Variants of a nanobody designed against Mailhella TonB

The target is the energy transducer TonB from Mailhella, possibly a single domain of it: MEKAEKGRESEVLAVLLQAVEKHKRYPRQGRRSGAEGTCTLMVQVGGDGRVVSCTLAKVSGRSVLDAAAKRLGEKLVGLDVGSSGALKVLIPVHYRLTDR

The starting nanobody, numbered sequentially like the target, is: QVQLVETGGGLVQPGGSLRLSCTASGFNFRSSYMRWVRQAPGKGLEWLSGIIGDGNMLTYADSVKGRFTISRDNAKNTLYLQMNSLQPDDTAVYFCAAKEVYGSGGIIVVSDIEYWGQGTQVTVSS

All structures and outcomes here are computed predictions, untested by experiment.

For G103R, in CDR3, the model expects binding to rise over the starting design. Binder Gly103 has no stable contact with the target, whereas arginine forms a salt bridge with Glu9 on a target helix, a pairing that probably contributes to the gain. Nearby, binder Ile107 settles against target Lys88 and Leu90, while binder Gly106 loses its backbone hydrogen bond to Lys88. This mutant becomes the reference, the best design so far and the basis for comparison.

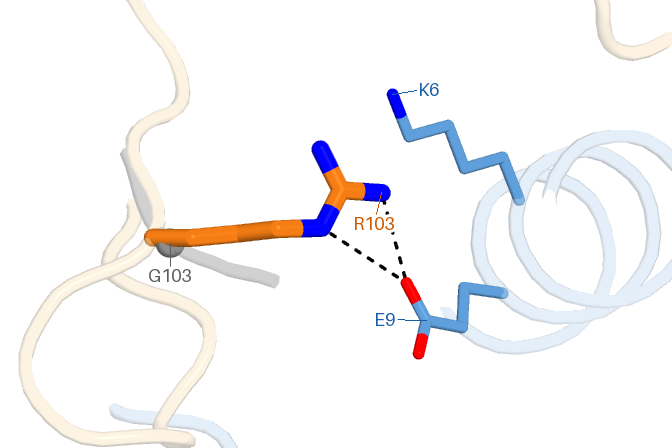
G103R beside target Lys6 and Glu9, with the old residue in gray, the new in orange and the target's residues in blue. Throughout, dashed lines are the polar contacts of just the one model drawn; the discussion ignores those that don't recur across predictions.

Together, the CDR2 replacements M57T and L58A are expected to strengthen the complex. Binder Met57 lies against target Glu11 and Ala14, and the shorter threonine against Ser10 and Glu11, a polar patch it may suit better. Alanine gives up the marginal contact of binder Leu58 with target Gln18, which now hydrogen bonds to the backbone of binder Tyr60. Neither replacement can be credited alone, and both enter the reference.

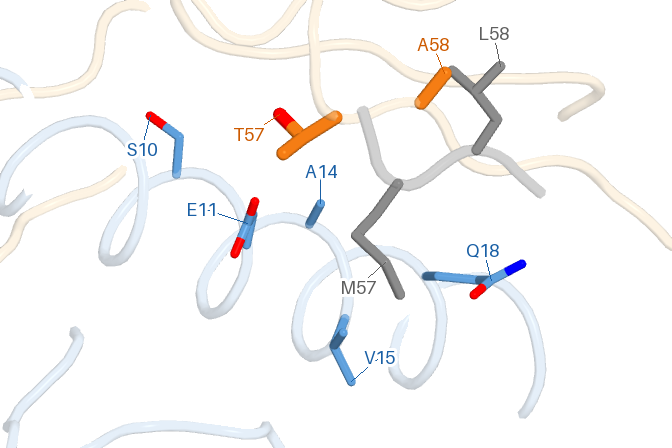
M57T and L58A with target Ser10, Glu11, Ala14 and Gln18.

The predicted effect of Y33F with V101S on binding is strongly unfavorable. In CDR1, phenylalanine keeps the contact of Tyr33 with target Leu17, but in CDR3, serine only grazes the target Leu13 that Val101 covers. Poorer hydrophobic cover of Leu13 is a plausible cause, although the missing tyrosine hydroxyl may matter too. The reference stands.

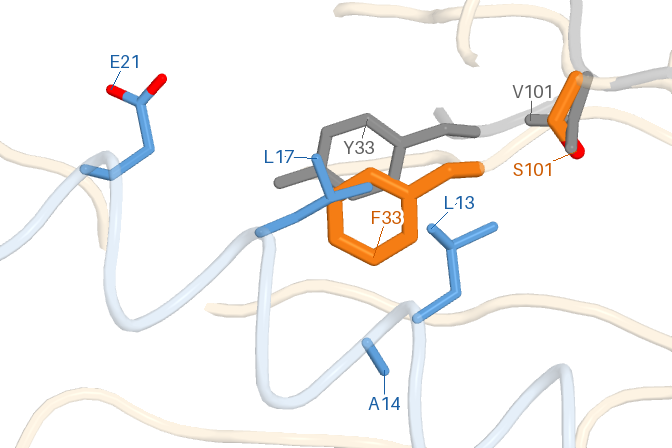
Y33F and V101S with target Leu13 and Leu17.

With S111L, the binder is predicted to hold the target less firmly. Serine and leucine alike only brush target Pro92 from this CDR3 position. Binder Lys99 and Asp112 lose their packing against Pro92, and binder Ile107 against target Val89, although the Asp112 backbone gains a hydrogen bond to target His94. The added bulk may unsettle the loop, and the replacement is dropped.

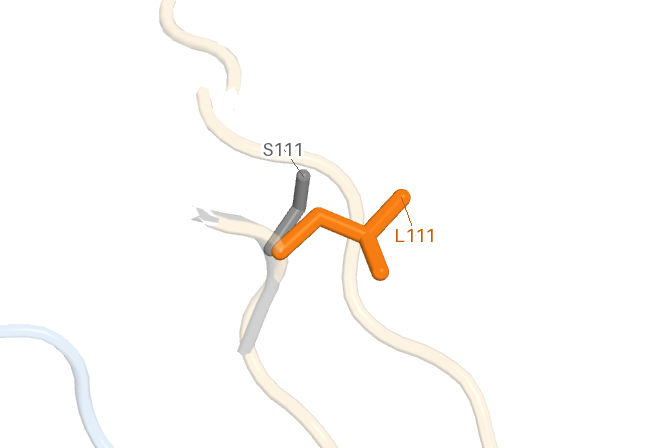
S111L, with no target residue near enough to be drawn.

For G53N, the model expects binding to stay about level. Gly53, in CDR2, is just within reach of target Ser10, and asparagine turns this into a hydrogen bond. Such a bond competes with water, which may explain why it adds so little. Glycine is retained.

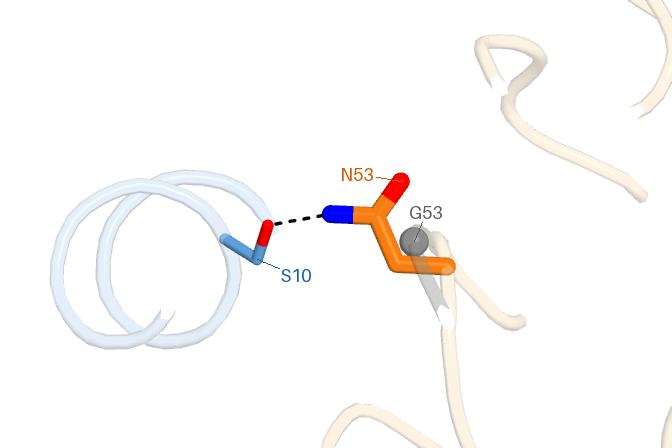
G53N beside target Ser10.

V109P is expected to weaken the complex greatly. Binder Val109 rests on target Leu90, within a stretch of CDR3 that pairs backbone to backbone with a target strand. Proline hardly reaches Leu90, and its ring restricts the backbone in a way that probably strains this pairing. Farther off, binder framework Leu45 loses its backbone hydrogen bonds to target Thr98 and Arg100. Valine stays.

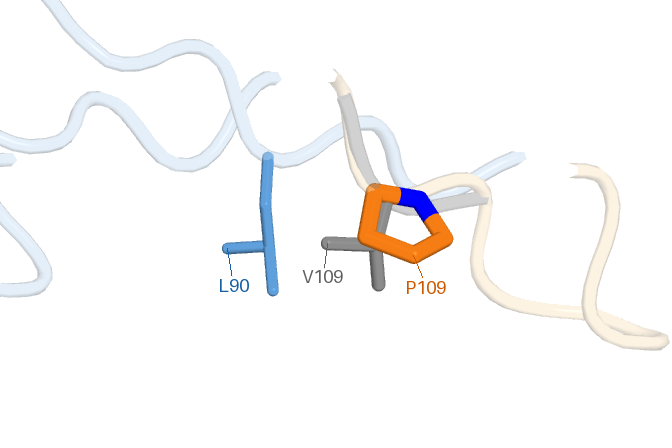
V109P beside target Leu90.

The computed effect of R35K, in CDR1, on binding is negligible. Lysine preserves the salt bridge to target Glu21 and avoids arginine's close approach to the like-charged target Arg96. Binder Glu46, however, loses its salt bridge to target Arg100, so gains and losses may cancel. The reference keeps Arg35.

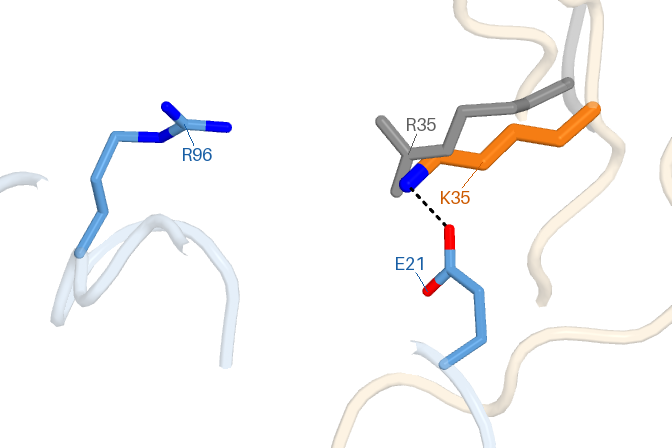
R35K with target Glu21 and Arg96.

With E114T, the modelled binder holds the target about as firmly. Glu114, in CDR3, forms a salt bridge with target Arg96, while threonine makes only a glancing contact with target His94. The bridge appears dispensable, but removing it brings no advantage and the mutant is set aside.

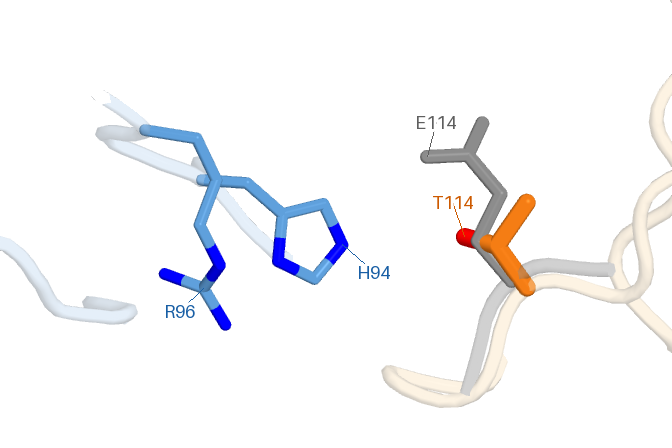
E114T with target His94 and Arg96.

For I52V with K99N, the model expects binding to rise. In CDR2, valine keeps the contacts of Ile52 with target Ser10 and Leu13 and adds Ala14, which binder Thr57 now also reaches. In CDR3, Lys99 rests on target Pro92 and hydrogen bonds to His94, whereas asparagine scarcely meets either. Binder Arg35 loses both its salt bridge to target Glu21 and its proximity to target Arg96. A closer fit to the helix may outweigh the lost polar contacts, but the two replacements cannot be assessed separately. Both enter the reference.

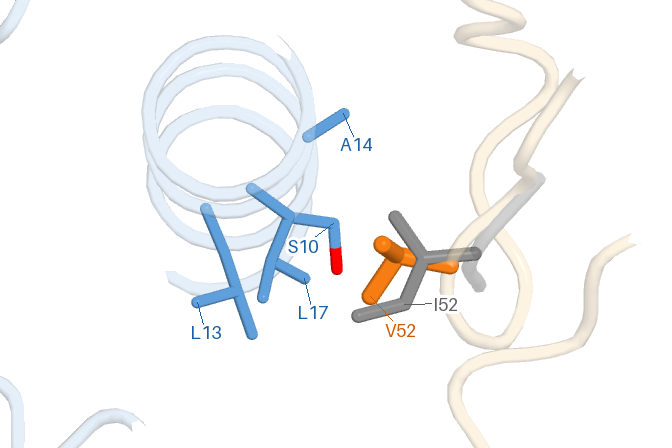
I52V with target Ser10, Leu13, Ala14 and Leu17.

V52L with R103Y is expected to leave the complex about as stable. Binder Leu52 meets the same helix residues as valine, while Tyr103 trades the salt bridge for packing against target Lys6, Glu9, Ser10 and Leu13, and the binder shifts on the target. The ring's broad contact may make up for the lost charge. Neither replacement is kept.

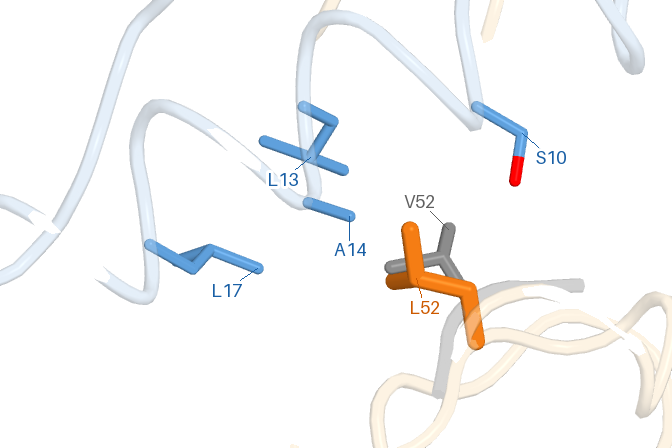
V52L with target Ser10, Leu13, Ala14 and Leu17.

The predicted effect of Y33R with N99F on binding is roughly neutral. Binder Arg33 still touches target Leu17, and adds contact with Leu13, hydrogen bonding to Ser10 and a salt bridge to Glu5. Binder Phe99 also reaches Leu17, which asparagine does not. The binder repositions, however, and its Val52 leaves the helix, possibly offsetting these gains. The reference is unchanged.

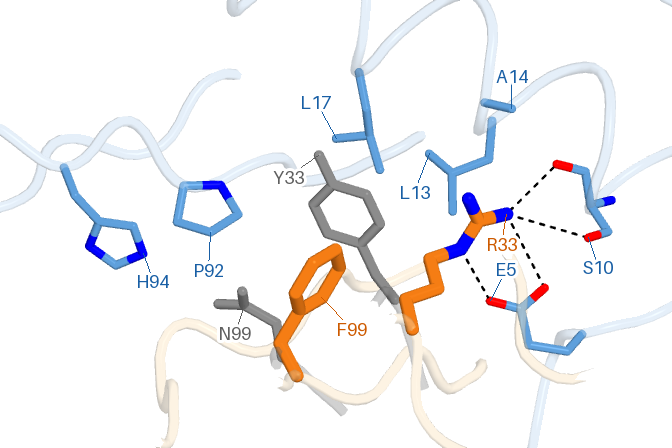
Y33R and N99F with target Glu5, Ser10, Leu13 and Leu17.

With V101I, the binder is predicted to hold the target about as firmly. Both side chains lie against target Leu13, suggesting that valine already supplies enough hydrophobic surface. Valine is retained.

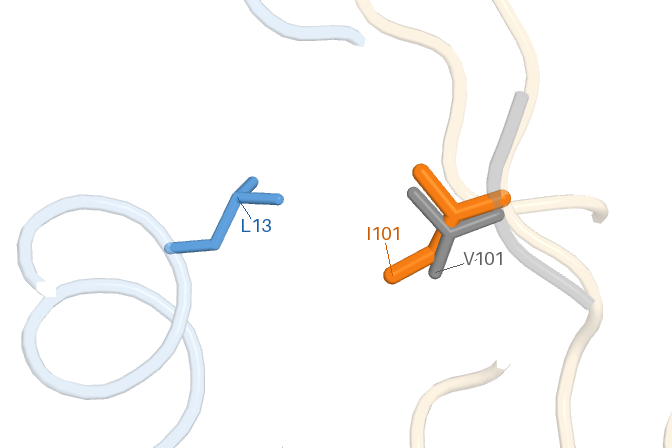
V101I beside target Leu13.

For T57K with R103Q, the model expects binding to hold roughly steady. Binder Lys57 touches target Glu11 and Ala14 as threonine does, without forming a salt bridge. Binder Gln103 substitutes a hydrogen bond for the bridge to target Glu9, so a neutral partner may suffice there. The mutant is not adopted.

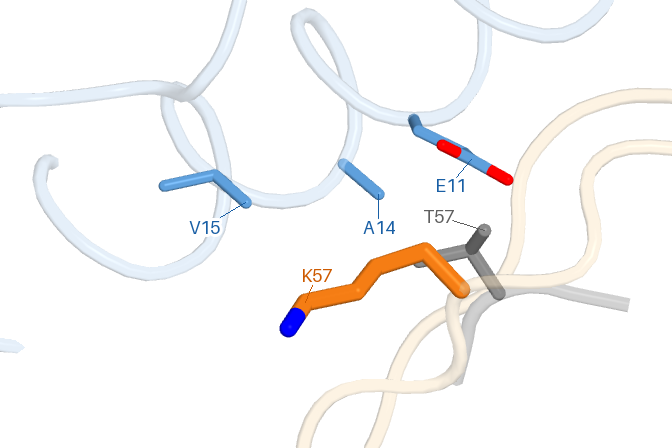
T57K with target Glu11, Ala14 and Val15.

T57R with R103K is expected to make little difference to the strength of the complex. Binder Lys103 preserves the salt bridge to target Glu9, and binder Arg57 extends threonine's contacts to target Val15 without evident benefit. The reference stands.

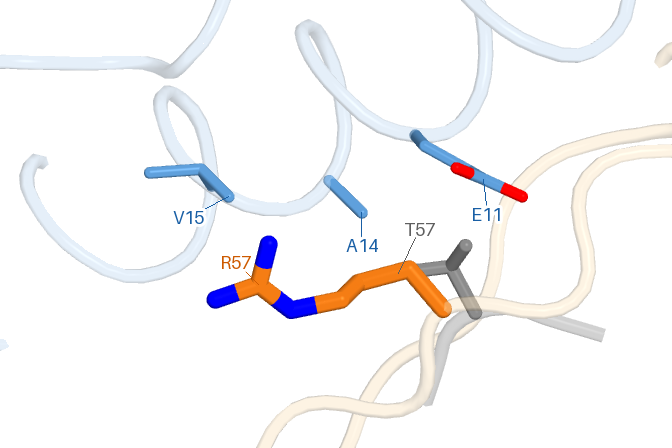
T57R with target Glu11, Ala14 and Val15.

The computed effect of I108E with V110N on binding is strongly unfavorable. Binder Ile108 lies against target Glu9 and Val89, binder Val110 against target Leu13 and Pro92, and both hydrogen bond to the backbone of the target strand. The polar replacements lose those bonds: Glu108 moves to target Leu90 and Pro92, and Asn110 keeps only Pro92. Binder Ile107 takes over the pairing with target Lys88 and Leu90, while binder Val52, Thr57 and Thr59 lose helix contacts. Without its hydrophobic anchors, CDR3 appears to slip by one residue. The mutant is discarded.

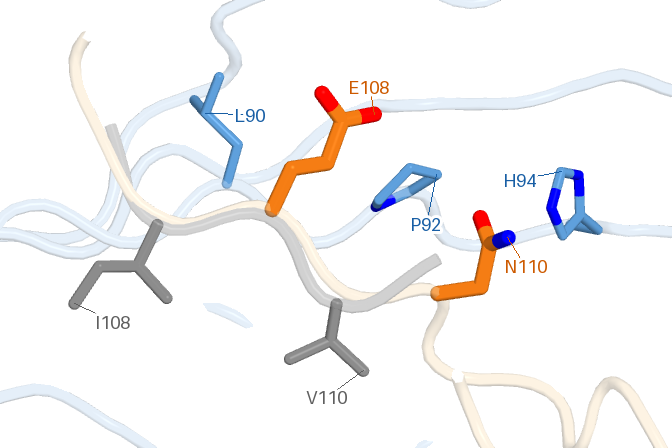
I108E and V110N with target Leu90, Pro92 and His94, the old binder laid onto the new pose.

With V52F and R103G, the modelled binder holds the target less firmly. Binder Phe52 keeps target Ser10 and Leu13 but loses Ala14. Glycine removes the salt bridge to target Glu9, and binder Ile107 leaves target Lys88 and Val89. The decline fits the gain predicted earlier for G103R alone, though the bulky ring may contribute. Neither replacement is kept.

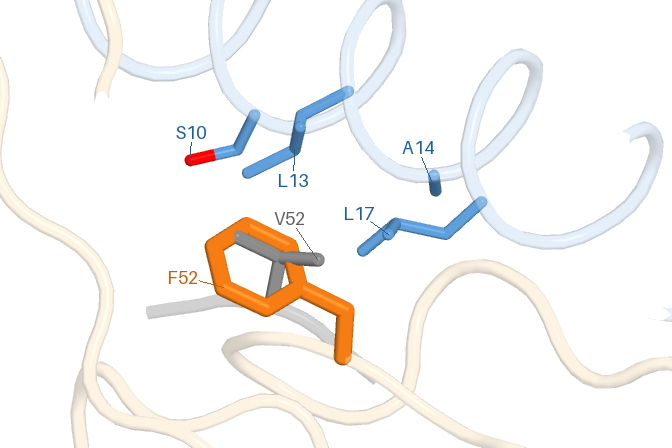
V52F with target Ser10, Leu13, Ala14 and Leu17.

For Y33L with I107E, the model expects binding to fall. Binder Leu33 maintains the contact with target Leu17. Binder Ile107 spans target Lys88, Val89 and Leu90, whereas glutamate meets only Lys88, forming a salt bridge. The charge pair may not repay the lost nonpolar contact, although removing tyrosine could also matter. The reference is retained.

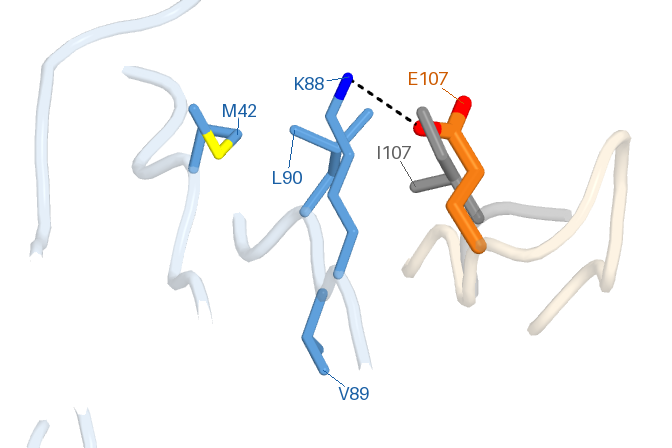
I107E with target Lys88, Val89 and Leu90.

The best design carries I52V, M57T, L58A, K99N and G103R, and is predicted to bind far better than the start, with a confidently modelled interface: QVQLVETGGGLVQPGGSLRLSCTASGFNFRSSYMRWVRQAPGKGLEWLSGIVGDGNTATYADSVKGRFTISRDNAKNTLYLQMNSLQPDDTAVYFCAANEVYRSGGIIVVSDIEYWGQGTQVTVSS

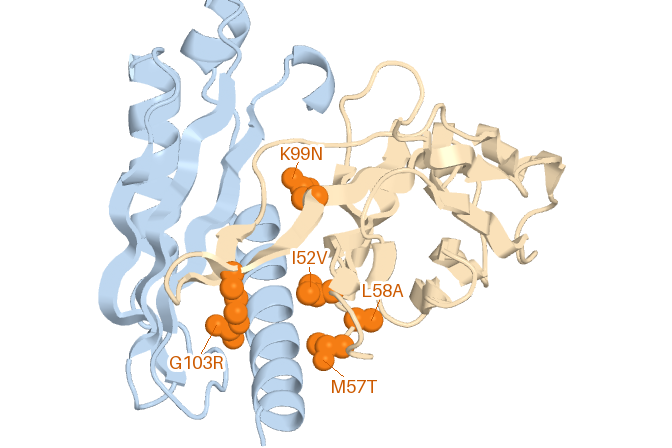
The whole final complex, with the target in pale blue, the binder in pale orange and the side chains that differ from the start as orange spheres.

The predictions favor a binder whose residues 107 to 110 run along the target strand from Lys88 to Pro92, with branched hydrophobic side chains and a backbone free to pair. Against the target helix, they favor aliphatic residues at binder positions 52 and 101 around target Leu13, and a side chain at 103 that reaches target Glu9 by charge, hydrogen bond or ring contact. Threonine, lysine and arginine all appear acceptable at binder position 57. Binder Tyr33, over target Leu17, is the cautious choice, since it is never replaced alone.

The predictions disfavor proline at binder position 109, leucine at 111 and glycine at 103. On the less direct evidence of paired replacements, they also disfavor polar residues at 101, 107, 108 and 110. Extra hydrogen bonds and salt bridges do not reliably improve predicted binding, so the strand pairing and its hydrophobic contacts come first.